Q: An isoleucine flanked by a phenylalanine and a histidine sits on a strand of our target, the bacterial large ribosomal subunit protein bL21.

The target sequence is: MYAIIEESGGQRIVEQGEDILVDLLEQGQAQKGAKLTFDKVLVVGETGGSAKIGAPYVGGASVTAEVVEPVVMGDKVFIHKFRSKKGYNRKTGHRQRFTHVKITGIHG

The starting nanobody is: EVQLVESGGGLVQPGGSLRLSCAASGFTFSLAALSWVRQAPGKGLEWVATIIILLNLITYVDSVKGRFTISRDNAKKSLYLQMNSLRAEDTAVYYCARVNYRGKGDGIDGFIIHRGQGTLVTVSS

The predicted pose of the binder on its target:
Amino acid sequence: MYAIIEESGGQRIVEQGEDILVDLLEQGQAQKGAKLTFDKVLVVGETGGSAKIGAPYVGGASVTAEVVEPVVMGDKVFIHKFRSKKGYNRKTGHRQRFTHVKITGIHG
Amino acid sequence: EVQLVESGGGLVQPGGSLRLSCAASGFTFSLAALSWVRQAPGKGLEWVATIIILLNLITYVDSVKGRFTISRDNAKKSLYLQMNSLRAEDTAVYYCARVNYRGKGDGIDGFIIHRGQGTLVTVSS
Repeated sequence: MYAIIEESGGQRIVEQGEDILVDLLEQGQAQKGAKLTFDKVLVVGETGGSAKIGAPYVGGASVTAEVVEPVVMGDKVFIHKFRSKKGYNRKTGHRQRFTHVKITGIHG
Repeated sequence: EVQLVESGGGLVQPGGSLRLSCAASGFTFSLAALSWVRQAPGKGLEWVATIIILLNLITYVDSVKGRFTISRDNAKKSLYLQMNSLRAEDTAVYYCARVNYRGKGDGIDGFIIHRGQGTLVTVSS
């Protein structure tokens, strides 16, 4: 089971037990073990199977997570730019602070 | 636990070809976003190519377009980078990376969450 969620101004695919990096929570003051719920769920699906697709959100669906580490350094990279701006590519590989969370459940 | 093990690096002449492999485990391969990133000596990380496997979405940095091809084998849980027409500036340690990606209004960006130890590619006469 997987979900596509809207989080931190973007979309991402998640599954239970997955580690993801999110924008820094509470300016780095979140506690280890703090619980999160992502309720903006665009898709809930089964790998190789059917999917529920929201319009825009799947009603009643949620994804739960827990803070593993409130502050970690992550390497931000640009994967793709729909329009090229020459100065934009010079920021590849910048280190940035994030909150590390683990997906604990997909409900939908 | 996540493991990413790169192989296939080596010494090649300019204009040559090399194929990199990455064996992946510890996550659902078909749901992953995987990237090749590289680090030239004394430089920062540079993104090279990404595949978002569920969406079959493939992107490249402009400097490698037409020369490099990213591919995968879901059954073998393996990622590949075919590198053709190699140049001296392609010299780097190449890493297979699992990324969180975000679709944003002007593109897609990502954050490395796991990477392997890398494989060295040297392009020299």

How are its variants compared?

A: Each candidate adds mutations to the running best, initially this nanobody, and replaces it only by scoring above it. All structures and outcomes here are computed, with nothing measured. Numbering is sequential along each chain and follows no antibody scheme.

Q: What comes of Ile108 to Tyr and Phe111 to Ile, in the CDR3 loop?

A: The modelled interface improves, and both mutations carry forward. The start has no reliable placement, so its contacts cannot be compared. Now Tyr108 makes a backbone hydrogen bond with target Ile79, while Ile111 rests against the target's hydrophobic Leu21 and Phe98. Either mutation could be responsible.

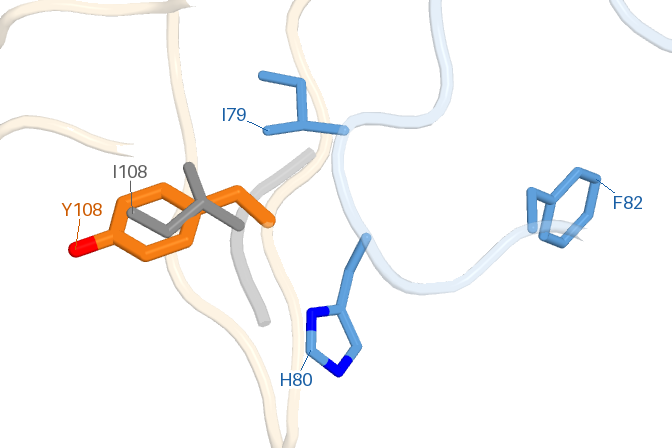
Ile108 to Tyr beside target Ile79, His80 and Phe82, with the old side chain gray, the new one orange and target residues blue. Dashes in these pictures mark polar contacts in a single prediction; the description keeps to bonds found in a majority of the models.

Q: And Asn100 to Arg with Asp106 to Tyr, also in CDR3?

A: This candidate scores far below the running best and cannot be placed with confidence. Asn100 had touched target Ile20 and hydrogen-bonded to the Leu21 backbone, whereas Asp106 had no steady partner. A long, positive arginine may fit poorly near target Arg12.

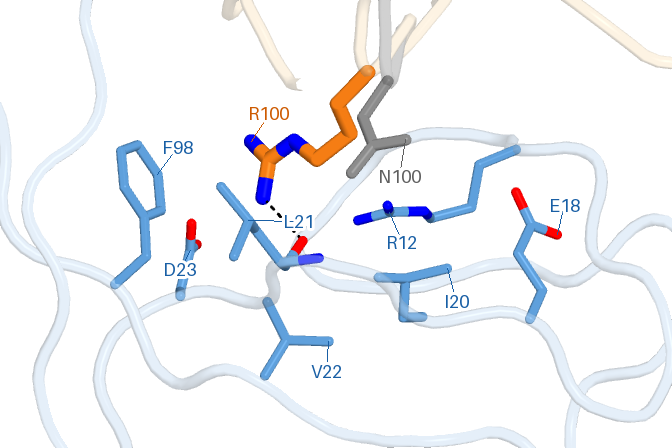
Asn100 to Arg near target Arg12, Ile20 and Leu21.

Q: What about Gly103 to Ile and Tyr108 to Met, in the same loop?

A: The pair scores above the running best and replaces it. Position 103 keeps its backbone bond with target Gln11. Met108 retains the bond with target Ile79, packs against that residue and adds a backbone bond with His80. Binder Tyr101 also gains a bond to the backbone of target Ile13. Fuller pairing with the target's strands may explain the gain.

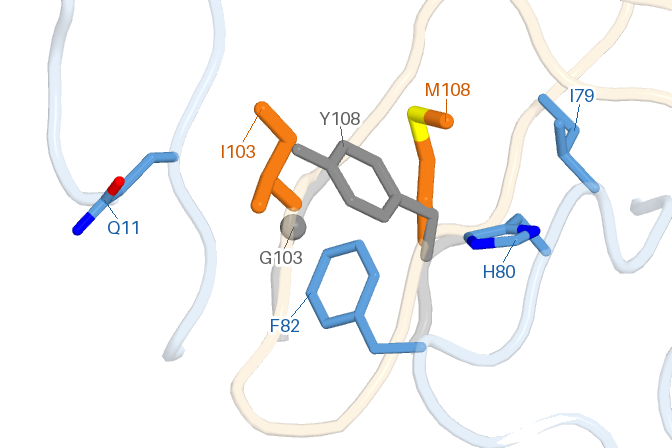
Tyr108 to Met and Gly103 to Ile, with target Gln11, Ile79, His80 and Phe82.

Q: How do the nearby Tyr101 to His and Arg102 to Ile fare?

A: They score about level, so neither is kept. His101 loses tyrosine's packing on target Arg12 and its bond to Ile13. Ile102 gives up a salt bridge with target Asp23, but removes a like charge near Lys76 and contacts Gly10 and Arg12. The gains and losses plausibly cancel.

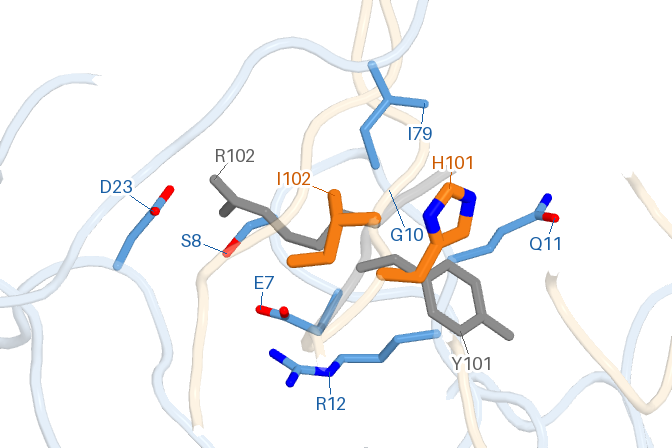
Arg102 to Ile and Tyr101 to His, with target Gly10, Arg12 and Asp23.

Q: Suppose Asn100 goes to Ser and Ile103 to Ala?

A: The modelled interface deteriorates. Ser100 bonds to target Arg12 in place of asparagine's contacts with Ile20 and Leu21, and Ala103 loses the backbone bond with target Gln11. Binder Tyr101 and Ile113 shed contacts too, suggesting a wider loosening of CDR3.

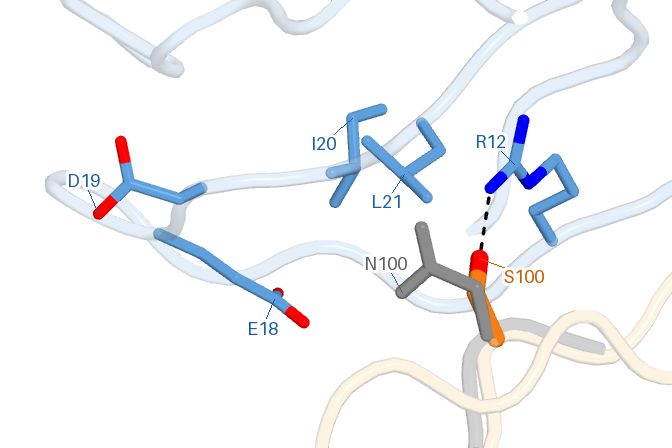
Asn100 to Ser among target Arg12, Ile20 and Leu21.

Q: What of Thr28 to Lys in CDR1, Thr50 to Phe in CDR2 and Gly107 to Ile in CDR3?

A: Together they score below the running best. Lys28 touches target Glu15 without threonine's hydrogen bond, and Phe50 still meets target Ile79. Ile107 leans on target His80, which glycine only grazed, but binder Met108 loses its backbone bond there. The added packing seems not to repay the lost bonds.

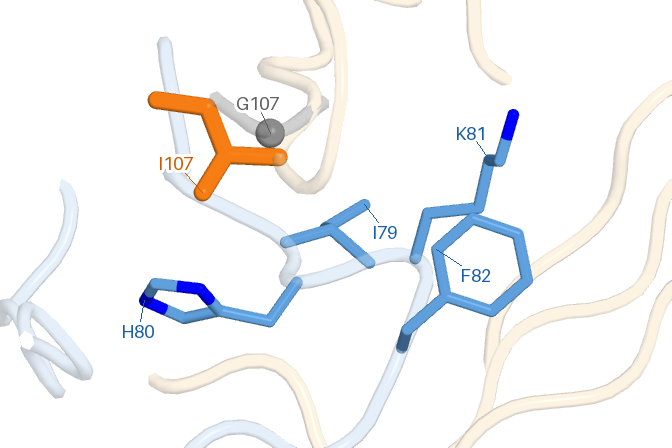
Gly107 to Ile alongside target Ile79 through Phe82.

Q: And Thr50 to Ile with Ile52 to Pro, both in CDR2?

A: The modelled interface deteriorates sharply. Packing between position 50 and target Ile79 fades, and Pro52 loses an already faint contact with target Ile13. Binder Leu31 and Tyr101 also lose contacts, so proline may be distorting the support for neighboring loops.

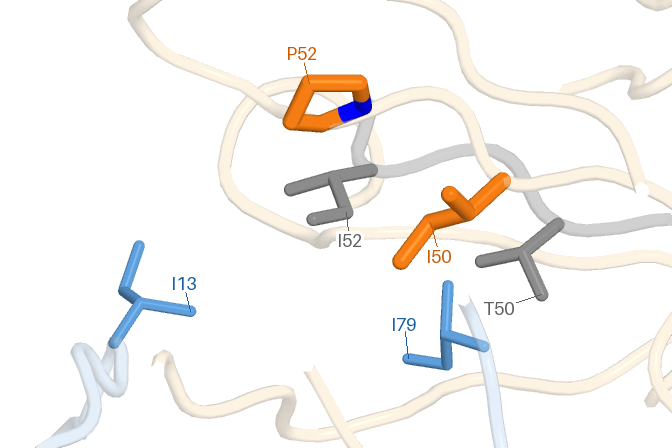
Thr50 to Ile and Ile52 to Pro, with target Ile13 and Ile79.

Q: What happens with Leu31 to Ala in CDR1 and Thr50 to Lys?

A: The candidate scores far below the running best, with no dependable binding arrangement. Leu31 had lain against target Tyr2 and Glu15, and Thr50 against target Ile79. Alanine probably leaves a gap, while lysine would bring charge to a hydrophobic contact.

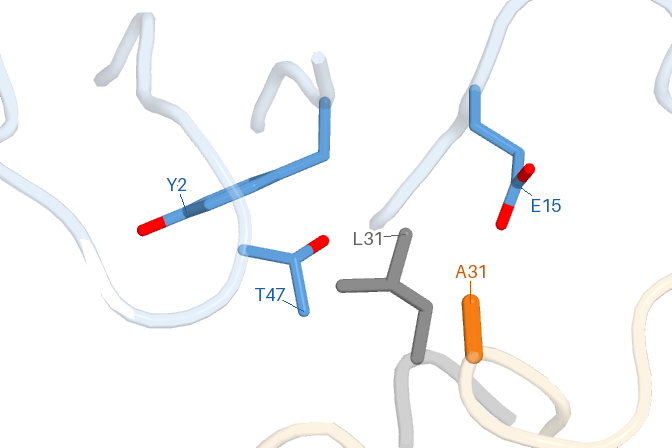
Leu31 to Ala near target Tyr2, Glu15 and Thr47.

Q: How about Ser30 to Asp, Leu54 to Ile and Asp106 to Phe, one in each CDR?

A: These score below the running best. Position 30 only brushes target Thr47 either way, and Ile54 keeps target Tyr2 but loses Ile13. In the running best, Asp106 now has a salt bridge with target Lys81 and a backbone bond with Phe82. Uncharged phenylalanine makes neither, a likely part of the cost.

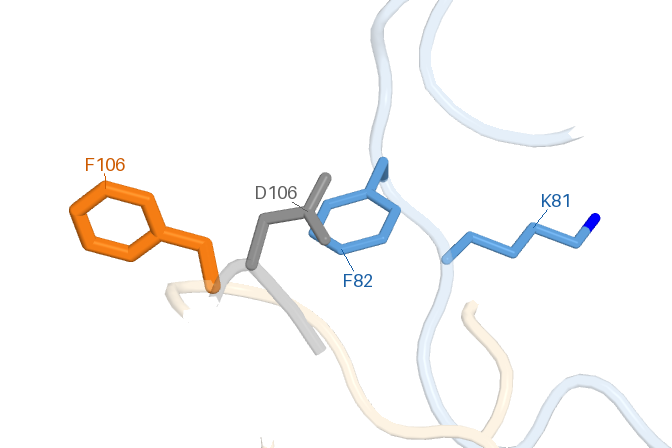
Asp106 to Phe beside target Lys81 and Phe82.

Q: What do Asn100 to Met and Gly110 to Pro do in CDR3?

A: The modelled interface deteriorates, and the nanobody shifts. Met100 trades asparagine's hydrogen bond and its contact with target Ile20 for packing on Arg12, Leu21 and Phe98. Pro110 touches target Ile79 but loses glycine's backbone bond with Val77, possibly because proline has no amide hydrogen to donate.

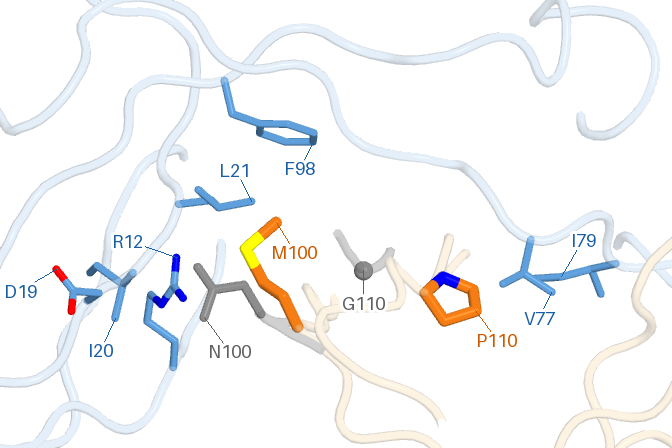
Asn100 to Met and Gly110 to Pro, with target Arg12, Leu21, Val77, Ile79 and Phe98.

Q: And Thr50 to Ile paired with Gly110 to Asp?

A: That scores far below the running best. Ile50 loses hold of target Ile79, and Asp110 lacks the backbone bond with target Val77. Binder Met108 and Tyr101 lose packing as well. Both candidates containing Ile50 fare badly, though neither isolates it.

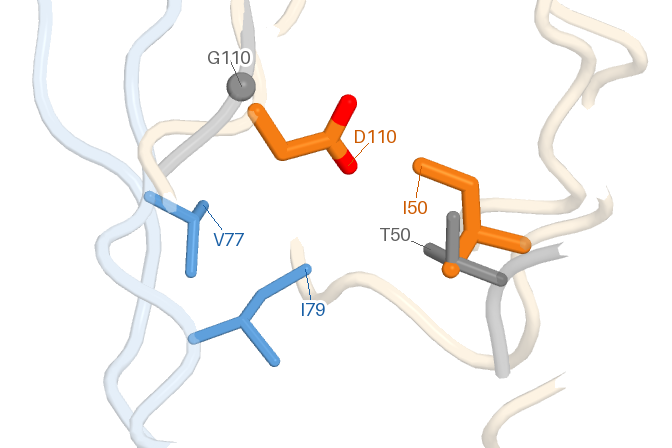
Gly110 to Asp and Thr50 to Ile, with target Val77 and Ile79.

Q: What follows from Ile52 to Val, Tyr101 to Phe and Met108 to Tyr?

A: The modelled interface improves greatly, making this the running best. Val52, like isoleucine, just skims target Ile13. Phe101, lacking the hydroxyl, leaves target Arg12 and Ile13 for Ile79. Tyr108 keeps both backbone bonds and spreads its packing from target Ile79 to His80 and Phe82. Binder Leu55 also reaches target Ile13, and binder Lys104 bonds to the backbone of target Ser8.

Aromatic packing around target Ile79 is a plausible cause. Tyr108 made fewer contacts earlier, however, so its value may depend on its neighbors.

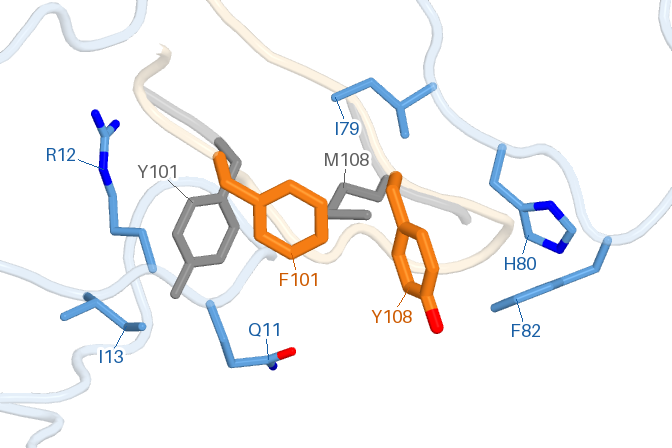
Met108 to Tyr and Tyr101 to Phe, with target Arg12, Ile13, Ile79, His80 and Phe82.

Q: Where do Leu31 to Arg and Leu54 to Phe land?

A: Far below the running best. Arg31 leaves target Tyr2 but gains a salt bridge with Glu15 and a hydrogen bond to Thr47, while Phe54 keeps leucine's partners. Losses elsewhere may outweigh those gains: binder Leu55's packing on target Ile13, Asn100's bond to target Arg12 and Asp109's salt bridge with target Lys76.

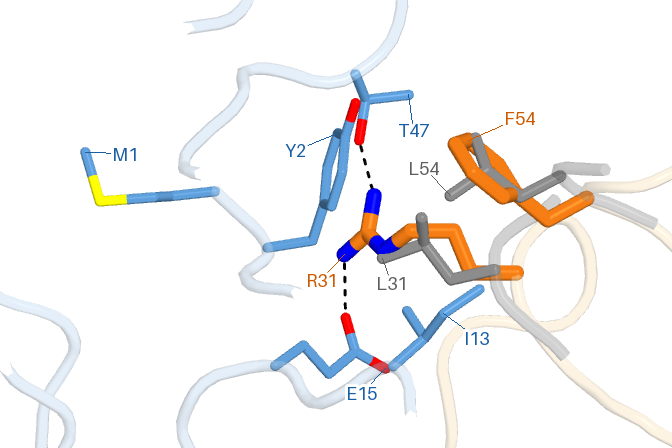
Leu31 to Arg and Leu54 to Phe, with target Tyr2, Ile13, Glu15 and Thr47.

Q: What about Phe101 to Arg and Asp109 to Ser in CDR3?

A: The modelled interface deteriorates greatly. Arg101 abandons target Ile79 and hardly meets Gln11 and Arg12, while Ser109 cannot form the salt bridge with target Lys76. Both make the loop more positive, which probably suits this basic surface poorly.

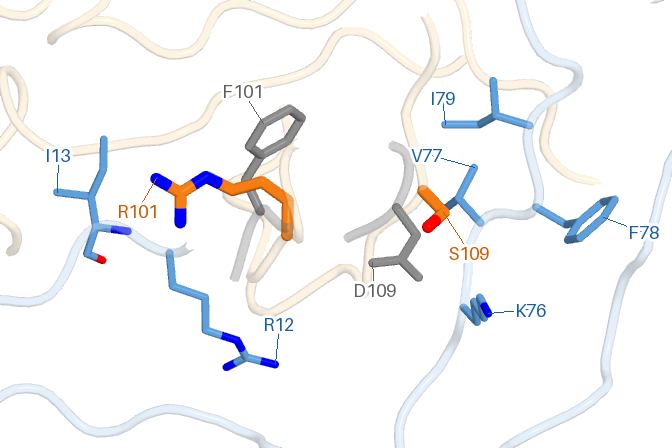
Asp109 to Ser and Phe101 to Arg, with target Arg12, Lys76 and Ile79.

Q: And Arg98 to Thr with Ile112 to Lys, toward opposite ends of CDR3?

A: They score far below the running best, and no convincing placement emerges. Arg98 had formed a salt bridge with target Glu18, which threonine cannot replace. Ile112 had packed against target Asp75 and paired with its backbone. Lysine might seem a match for that aspartate, but no such pairing is established.

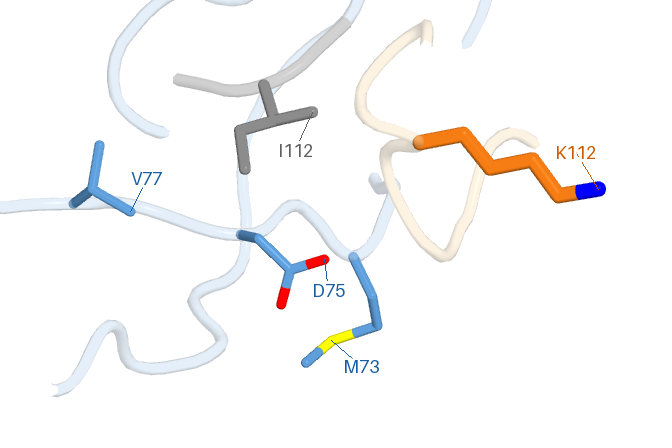
Ile112 to Lys, overlaid on the running best's pose, with target Met73, Asp75 and Val77.

Q: How do Ile103 to Gln, Gly107 to Ala and Gly110 to Val compare?

A: They score below the running best. The backbone bonds with target Gln11 and Val77 survive, and Ala107 adds packing on target Phe78 and His80. However, binder Thr50 and Phe101 both leave target Ile79, and binder Lys104 loses its bond to target Ser8. Side chains replacing the glycines may reseat the loop.

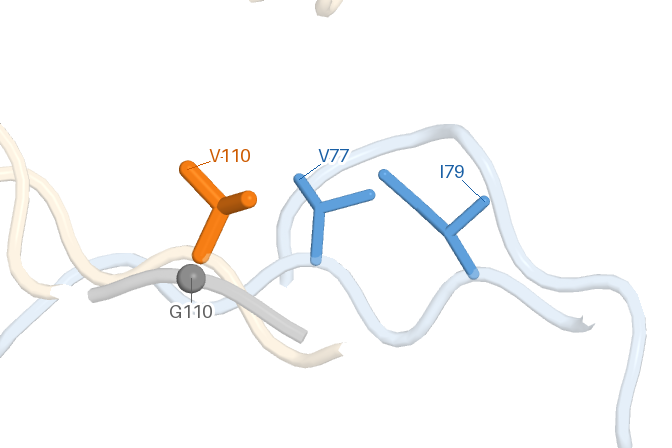
Gly110 to Val beside target Val77 and Ile79.

Q: What is the effect of Ile103 to Leu and Ile111 to Leu?

A: The modelled interface deteriorates steeply. Leu103 keeps the bond with target Gln11, and Leu111 keeps target Leu21 and Phe98 while adding Lys76. The binder's framework gains contacts with target Thr92, though the bond to target Ser8 goes. These contacts do not explain so large a drop.

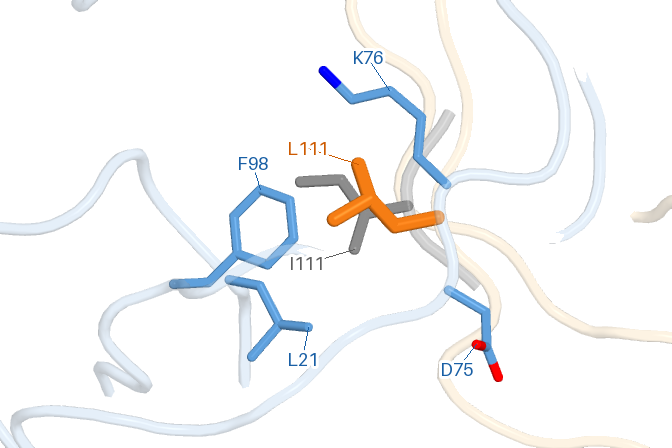
Ile111 to Leu among target Leu21, Lys76 and Phe98.

Q: And Thr59 to Tyr in CDR2 with Gly110 to Leu?

A: This candidate scores below the running best. Tyr59 loses threonine's glancing contact with target Ile79 and His80. Leu110 keeps the backbone bond with target Val77 and adds packing there, yet binder Thr50 and Phe101 again leave target Ile79. As with valine, bulk at 110 may displace them.

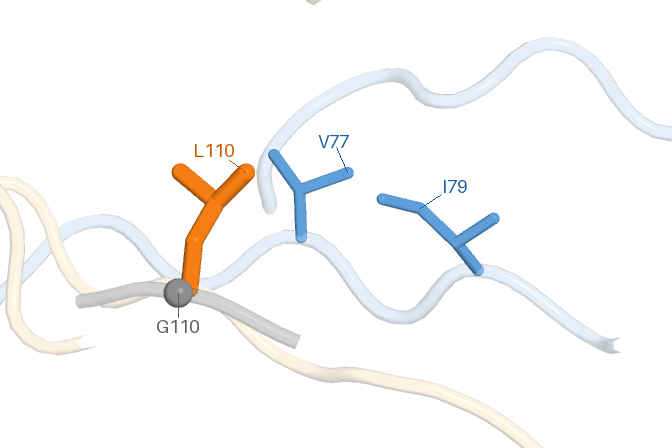
Gly110 to Leu beside target Val77 and Ile79.

Q: Which design ranks highest overall?

A: The one carrying Ile52 to Val, Tyr101 to Phe, Gly103 to Ile, Ile108 to Tyr and Phe111 to Ile. It scores far above the start, and its interface is predicted with moderate confidence.

Its sequence is: EVQLVESGGGLVQPGGSLRLSCAASGFTFSLAALSWVRQAPGKGLEWVATIVILLNLITYVDSVKGRFTISRDNAKKSLYLQMNSLRAEDTAVYYCARVNFRIKGDGYDGIIIHRGQGTLVTVSS

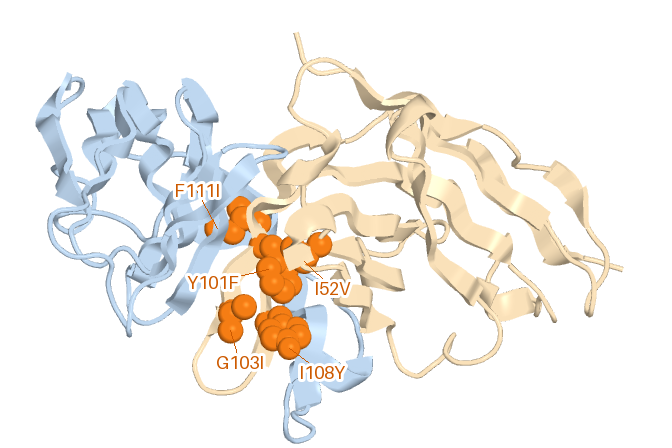
The whole complex, with the target pale blue, the binder pale orange and side chains that differ from the start as orange spheres.

Q: What does this target want from a binder?

A: The predictions favor a CDR3 that pairs backbones with the target, using positions 106, 108, 110 and 112 along target Asp75 to Phe82, and 103 at target Gln11. They favor aromatic Phe101 and Tyr108, with small Thr50, around target Ile79. Ile111 covers target Leu21 and Phe98, and leucines at 31, 54 and 55 cover the patch around target Tyr2 and Ile13.

The preferred polar partners are Asn100 for the backbone of target Leu21, Arg98 for target Glu18, and Asp106 and Asp109 for target Lys81 and Lys76.

Because the mutations come in groups, each preference is an inference. Within that limit, the predictions favor keeping glycine at 107 and 110, and avoiding prolines at 52 and 110, larger residues at 50, replacements for Asn100 and the loss of either aspartate. Even the joint swap of isoleucine for leucine at 103 and 111 is disfavored.